The target is the sulfur carrier protein ThiS from a Bacteroidales bacterium: MKIKVNNREKIMPENISITELVKLLNYSDTVGIALALEQEVVPKSDWDKTFLKDGANITIIQATCGG

The starting binder is an antibody Fv: VH: QVQLVQSGAEVKKPGSSVKVSCKASGGSLSDYLVSWVRQAPGQGLEWMGWIIPRVGLTNYAQKFQGRVIITADESSNTAYMELNSLKSEDTAVYYCAKLDLYVSPDDDGVLTLILDIWGQGTMVTVSS VL: DIVLTQTPLSLPVSLGDQASISCRSSQSLVDSDGNSLLHWYLQKPGQSPKLLIYKVSNRASGVPDRFSGSGSGTDFTLKISRVEAEDLGVYFCSQVSTSLRITFGAGTKLELK

Structure prediction before any mutation:
Amino acid sequence: MKIKVNNREKIMPENISITELVKLLNYSDTVGIALALEQEVVPKSDWDKTFLKDGANITIIQATCGG
Amino acid sequence: QVQLVQSGAEVKKPGSSVKVSCKASGGSLSDYLVSWVRQAPGQGLEWMGWIIPRVGLTNYAQKFQGRVIITADESSNTAYMELNSLKSEDTAVYYCAKLDLYVSPDDDGVLTLILDIWGQGTMVTVSS
Amino acid sequence: DIVLTQTPLSLPVSLGDQASISCRSSQSLVDSDGNSLLHWYLQKPGQSPKLLIYKVSNRASGVPDRFSGSGSGTDFTLKISRVEAEDLGVYFCSQVSTSLRITFGAGTKLELK
Repeated sequence: MKIKVNNREKIMPENISITELVKLLNYSDTVGIALALEQEVVPKSDWDKTFLKDGANITIIQATCGG
Repeated sequence: QVQLVQSGAEVKKPGSSVKVSCKASGGSLSDYLVSWVRQAPGQGLEWMGWIIPRVGLTNYAQKFQGRVIITADESSNTAYMELNSLKSEDTAVYYCAKLDLYVSPDDDGVLTLILDIWGQGTMVTVSS
Repeated sequence: DIVLTQTPLSLPVSLGDQASISCRSSQSLVDSDGNSLLHWYLQKPGQSPKLLIYKVSNRASGVPDRFSGSGSGTDFTLKISRVEAEDLGVYFCSQVSTSLRITFGAGTKLELK
């Protein structure tokens, strides 16, 4: 399936959860990550039960401390 | 250096099953997508399916749906392909091949299925 | 499923010749970013396939610059500017769909006249 992550197109497996997406994008630490699906923030507690459809638009914001 | 080493040749009877192994060395299976491709004698390449062991996801070619089972054991660094209800038409060399999931995290297509390392192949002969 | 049609199926050459292999897809492979997930593999006699060209025109590591890939949409071409003995074998094009499903062309056998 084709999705957008930070305005870049990505080809991903069909029907993956946000948790699976974050793992496939190689984020090793999610503590400083906020994620929006269609411009709506998704709490981390909902990531494993939120499934992506073809054409999904995801925005990931990574906060960096000390930098 | 990453290598994929497959199990040895097998001779099977119609109606039986075969399970081919694919052991990764020089890298971790959890960093790969592992694809299975077969080639009947004198024929072209035929994709069977893949597994992403890190997330436990599989995808099977429609032709093999219901007959093929692709699994991975991260503790032994080995992927497996099991093909059930064998017919003579299943006589082929079976290859595993891999893609690194994380080689280019900023690339446009993380899962472009560029199969850069292939196993040596496993001949499976199905005869009565 | 997307069907890939390779032409020719057999390509007899002399060493030093130019060679050209066509791969035509049943559907357009261009996505909205202009990328096509079309790859080329070479299988030498008695060996496993090896990646040669990925994403239309990118040479894999260690592939000589006499190999080039081109094309867009439905029409793709692999060219060898000067064929060497080590280039003999069967060439397969491969595509990856947006559902991450793979198909291969039937192969083109590059062989000596």

Binder residues carry the prefix H: or L: for the heavy or light chain, and target residues have none. Numbering is sequential along each chain. All structures and binding effects described here come from prediction, not experiment.

The site combines nonpolar side chains (I11, M12, P13, L24) with charged ones on the strands (R8, E9, K10) and a helix (E20, K23). Initially, CDR-H2 covers P13 and the helix, CDR-H3 reaches from R8 to N26, and the light chain meets the N-terminus, E9 and I11 through P13. Each mutant is compared with the baseline, the best design so far.

## Mutant 1: H:L57R and H:Y102Q

Together, H:L57R and H:Y102Q are predicted to improve binding. In CDR-H2, a leucine resting on P13 gives way to an arginine that forms a salt bridge with E20, lies against I16 and hydrogen-bonds to the backbone of E14 and N15. In CDR-H3, glutamine loses the tyrosine's contacts with L24 and N26. The arginine network is a plausible source of the gain, though the effects are not separated. Both substitutions enter the baseline.

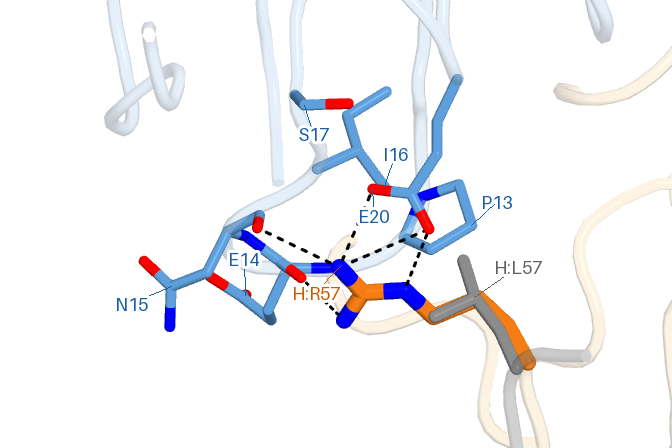
H:L57R is shown with P13 through S17 and E20, with the old side chain gray, the new one orange and target residues blue. In every panel, a dashed line is a polar contact in that particular model; the description keeps to bonds found in a majority of the models.

## Mutant 2: H:R54I

H:R54I is expected to reduce affinity. This CDR-H2 arginine hydrogen-bonds to N26 and the K23 backbone. Isoleucine still touches K23 but has no side-chain donor, which probably explains the loss. Arginine stays.

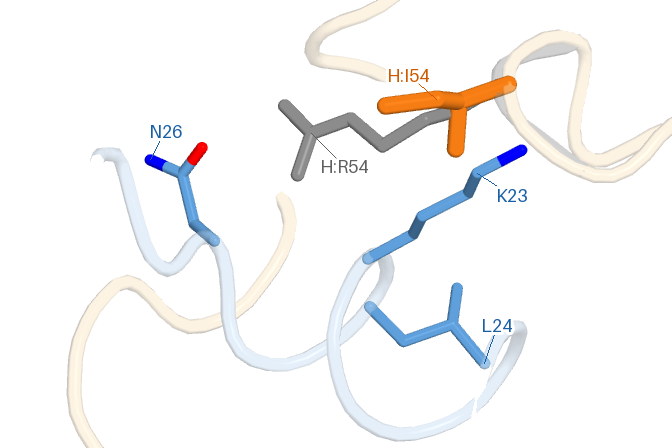
H:R54I is shown beside K23, L24 and N26.

## Mutant 3: H:R57Q

H:R57Q is predicted to weaken binding greatly and is dropped. The complex cannot be modelled reliably, so the new contacts are unknown. Glutamine is shorter and neutral, and presumably cannot engage both E20 and the loop backbone as arginine does.

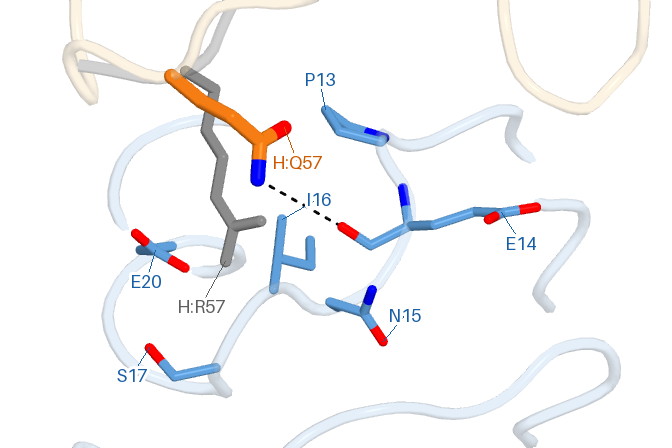
H:R57Q is shown with P13 through S17 and E20.

## Mutant 4: H:V55T

H:V55T scores far below the baseline. In CDR-H2, valine sits against E20, K23 and L24 on the helix, whereas threonine loses L24. The two are similar in size, suggesting that a hydroxyl is a poor replacement for a methyl here. New contacts elsewhere, including a salt bridge from L:D31 to K2, do not compensate.

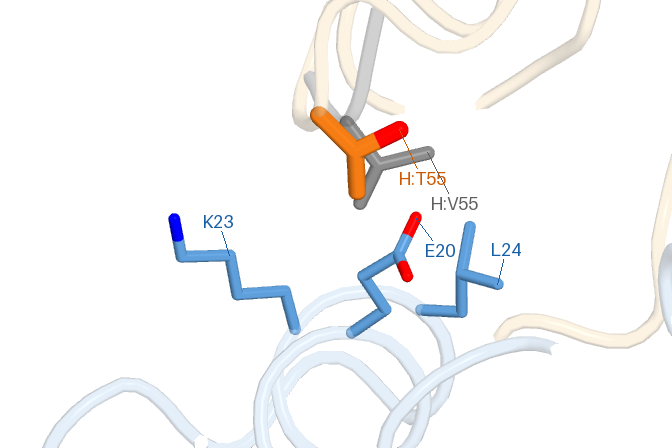
H:V55T is shown against E20, K23 and L24.

## Mutant 5: H:R54D, H:R57N and L:L100Y

With H:R54D, H:R57N and L:L100Y, the Fv is predicted to bind far worse. No dependable pose emerges. The mutant removes both hydrogen-bonding arginines and the CDR-L3 leucine that covers I11, M12 and P13, so the loss cannot be assigned to one position.

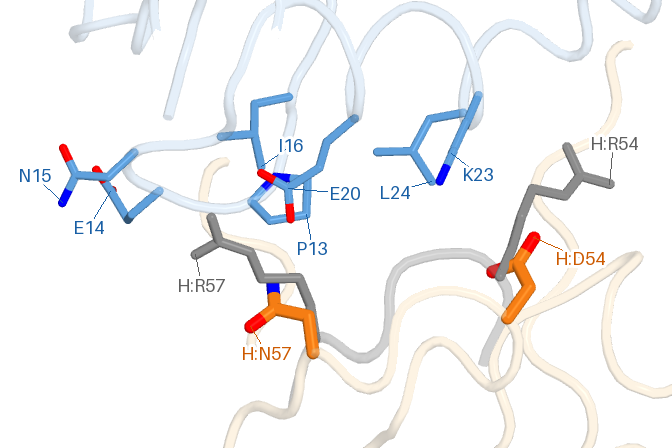
H:R57N and H:R54D are laid onto the earlier pose, near P13 through I16, E20, K23 and L24.

## Mutant 6: H:V55I

H:V55I is expected to enhance affinity. Isoleucine meets the same E20, K23 and L24, and its extra carbon probably fills the space against the helix better. Elsewhere, L:S32 gains hydrogen bonds to E9 and L:T98 contacts K2, while L:V30 leaves I11. This becomes the baseline.

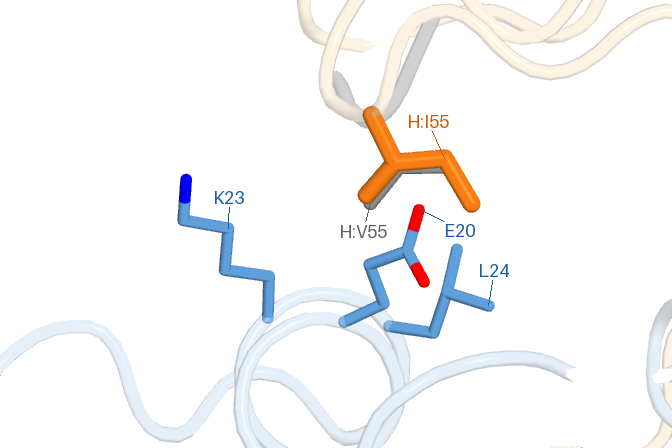
H:V55I is shown against E20, K23 and L24.

## Mutant 7: H:L101V, H:G109P and H:L111W

The CDR-H3 substitutions H:L101V, H:G109P and H:L111W are predicted to impair binding. Valine loses a marginal contact with L24, proline only grazes K10 as glycine does, and tryptophan lies on M12 where leucine lies on P13. The bonds from L:S32 to E9 also disappear. Added bulk or stiffness may unsettle the loop, and none of the changes is kept.

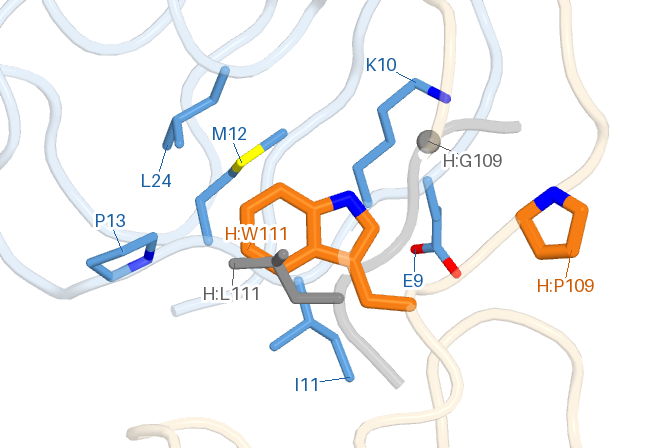
H:L111W and H:G109P are shown with E9 through P13 and L24.

## Mutant 8: H:R57M, L:D31E and L:S32V

The combination of H:R57M, L:D31E and L:S32V scores below the baseline. Methionine rests on P13, giving up the arginine's salt bridge and hydrogen bonds. In CDR-L1, glutamate gains a backbone-mediated hydrogen bond with K2, while valine trades the serine's bonds to E9 for packing against E9 and I11. The lost arginine network is a likely contributor, given the result of H:R57Q.

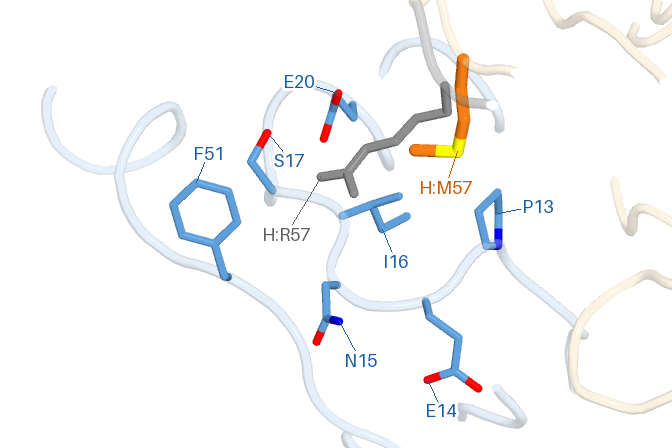
H:R57M is shown with P13 through S17, E20 and F51.

## Mutant 9: H:Q102M, H:V103H and H:I114Y

Introducing H:Q102M, H:V103H and H:I114Y into CDR-H3 is predicted to strengthen binding. Methionine exchanges the glutamine's hydrogen bond to N26, present in this baseline, for nonpolar contact with L24. Histidine brushes K10 and L25, and position H:114 has no lasting target contact before or after. H:I52 also settles on P13 and H:L113 on I11, although H:L111 leaves P13. Better hydrophobic packing may explain the gain, but credit belongs to the set, which is carried forward whole.

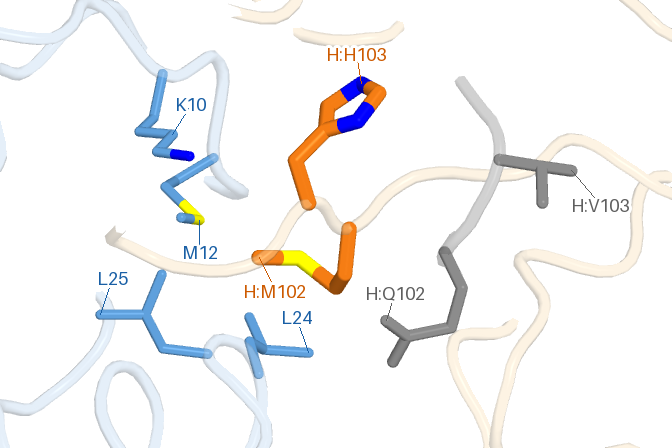
H:Q102M and H:V103H are shown with K10, M12, L24 and L25, with the old binder laid onto the new pose.

## Mutant 10: H:G56S

H:G56S leaves predicted binding about the same. Neither residue at this CDR-H2 position makes a persistent contact with the target, and the baseline keeps glycine.

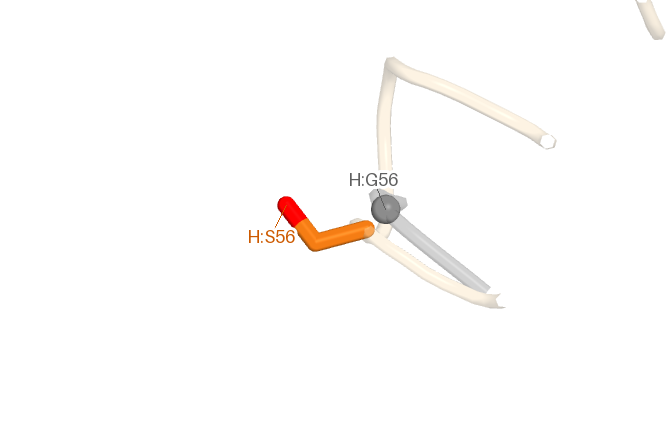
H:G56S is shown with no target residue close enough to draw.

## Mutant 11: H:I55Y, L:S32H and L:D33G

H:I55Y, L:S32H and L:D33G together are expected to reduce affinity sharply. Tyrosine keeps L24 but leaves E20 and K23 for I11 through P13, and both neighbouring arginines lose packing contacts. The ring may be too large for the isoleucine's place. Histidine loses the serine's hydrogen bonds to K2 and E9, and any relief from removing the negative L:D33 near E9 is outweighed.

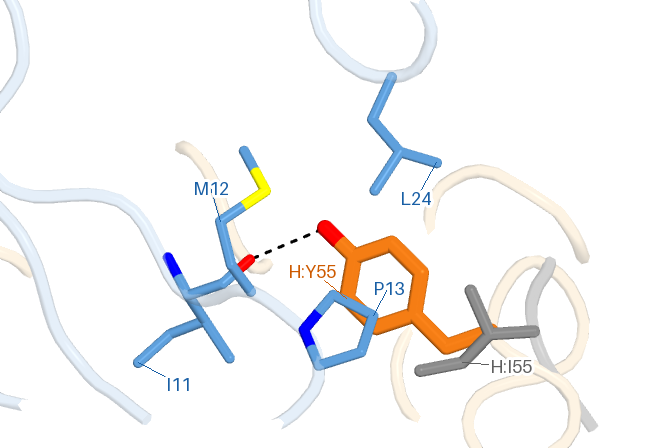
H:I55Y is shown with I11, M12, P13 and L24, with the old binder laid onto the new pose.

## Mutant 12: H:P105Q and L:L100S

The pair H:P105Q and L:L100S scores far below the baseline. In CDR-H3, glutamine replaces the proline's packing against Y27 with a hydrogen bond to the L25 backbone. The small serine scarcely reaches I11, M12 and P13, which leucine covers. CDR-H3 also loses backbone hydrogen bonds with R8 and K10 while gaining one with I11. The new bonds apparently cannot make up for the lost contacts.

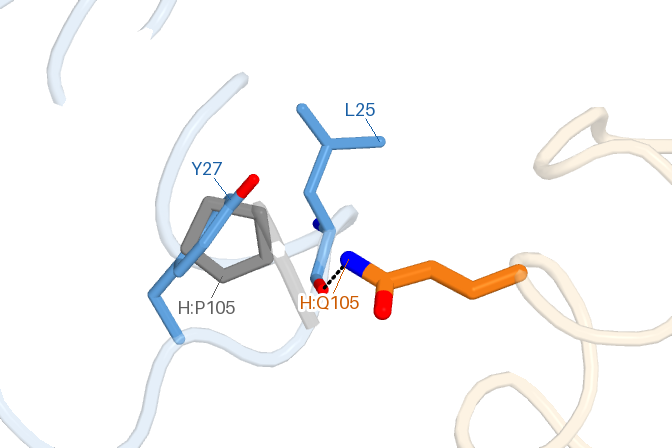
H:P105Q is shown with L25 and Y27, with the old binder laid onto the new pose.

## Mutant 13: H:D108Q

H:D108Q is predicted to leave binding essentially unchanged. Although this CDR-H3 aspartate forms a salt bridge with R8 in the starting design, it only skims R8 in the baseline, as does glutamine. Its charge therefore seems to matter little, and aspartate is retained.

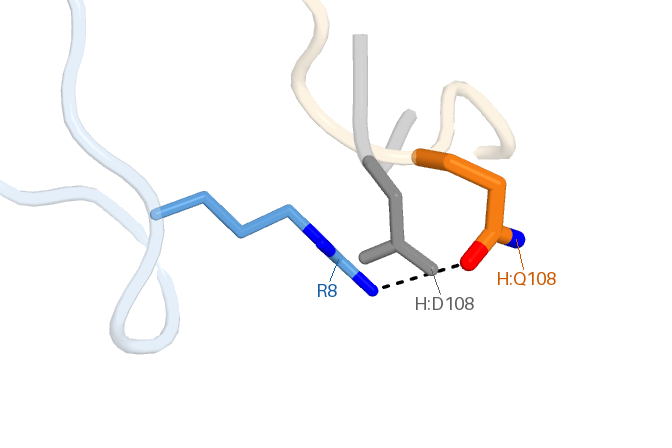
H:D108Q is shown beside R8.

## Mutant 14: H:R54K, L:S32R and L:L100R

An Fv carrying H:R54K, L:S32R and L:L100R is predicted to bind much worse. Lysine preserves the contacts with K23 and N26. In contrast, L:R32 loses the hydrogen bonds to K2 and E9, and L:R100 keeps I11 but loses M12 and P13. This points to the light-chain substitutions, without establishing that lysine is harmless.

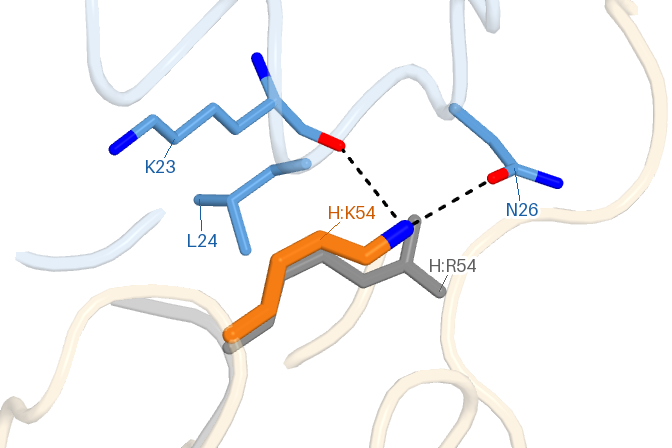
H:R54K is shown beside K23, L24 and N26.

## Mutant 15: L:L100W

L:L100W alone is predicted to impair binding severely. Local contacts do not explain this, since tryptophan still covers I11, M12 and P13 and adds a hydrogen bond to the I11 backbone. However, H:I52 loses P13, H:S104 loses its bond with K10, and H:P105 loses Y27. The larger ring may shift how the heavy chain sits, and leucine stays.

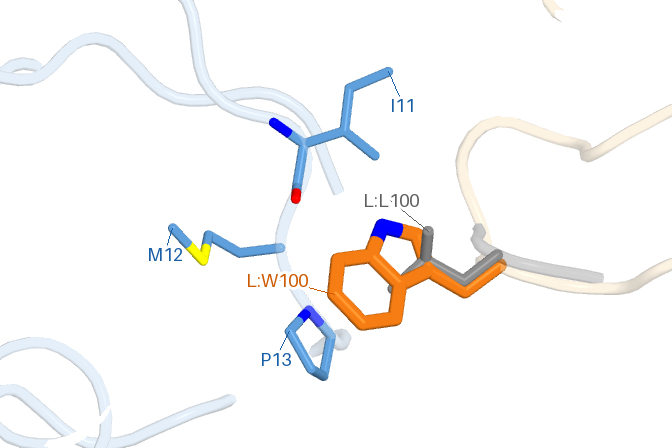
L:L100W is shown against I11, M12 and P13.

## What the target favors

The best design is mutant 9, which carries H:V55I, H:L57R, H:Y102M, H:V103H and H:I114Y relative to the start. It is predicted to bind far better than the starting Fv, with a confidently modelled interface.

Its sequence is: VH: QVQLVQSGAEVKKPGSSVKVSCKASGGSLSDYLVSWVRQAPGQGLEWMGWIIPRIGRTNYAQKFQGRVIITADESSNTAYMELNSLKSEDTAVYYCAKLDLMHSPDDDGVLTLYLDIWGQGTMVTVSS VL: DIVLTQTPLSLPVSLGDQASISCRSSQSLVDSDGNSLLHWYLQKPGQSPKLLIYKVSNRASGVPDRFSGSGSGTDFTLKISRVEAEDLGVYFCSQVSTSLRITFGAGTKLELK

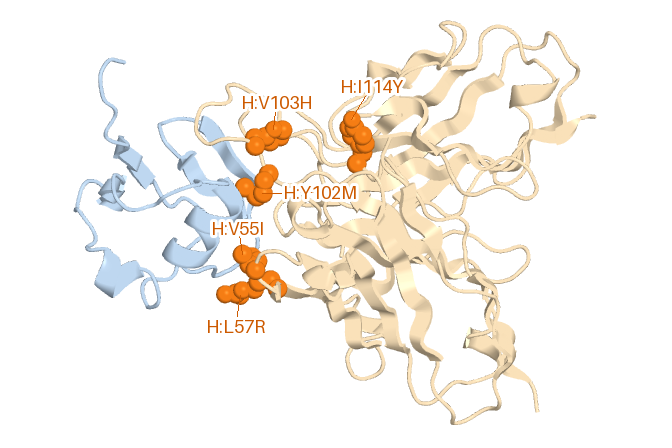
The final complex is shown with the target pale blue, the binder pale orange and the side chains that differ from the start as orange spheres.

The predictions favor an aliphatic side chain flanked by arginines in CDR-H2. Isoleucine at H:55 fits against the helix, H:R57 links E20 to the E14 and N15 backbone, and H:R54 engages K23 and N26. They also favor leucine at L:100, over I11, M12 and P13. Support for nonpolar H:M102 on L24, H:P105 on Y27 and a small hydrogen-bonding L:S32 beside K2 and E9 is less direct, because it comes from combined substitutions.

The models disfavor removing the charge at H:54 or H:57, placing a polar group at H:55 and enlarging L:100 to tryptophan. Combined substitutions also caution against an aromatic ring at H:55 and a small or charged residue at L:100. The changes tried at the peripheral H:56 and H:108 offer no predicted gain.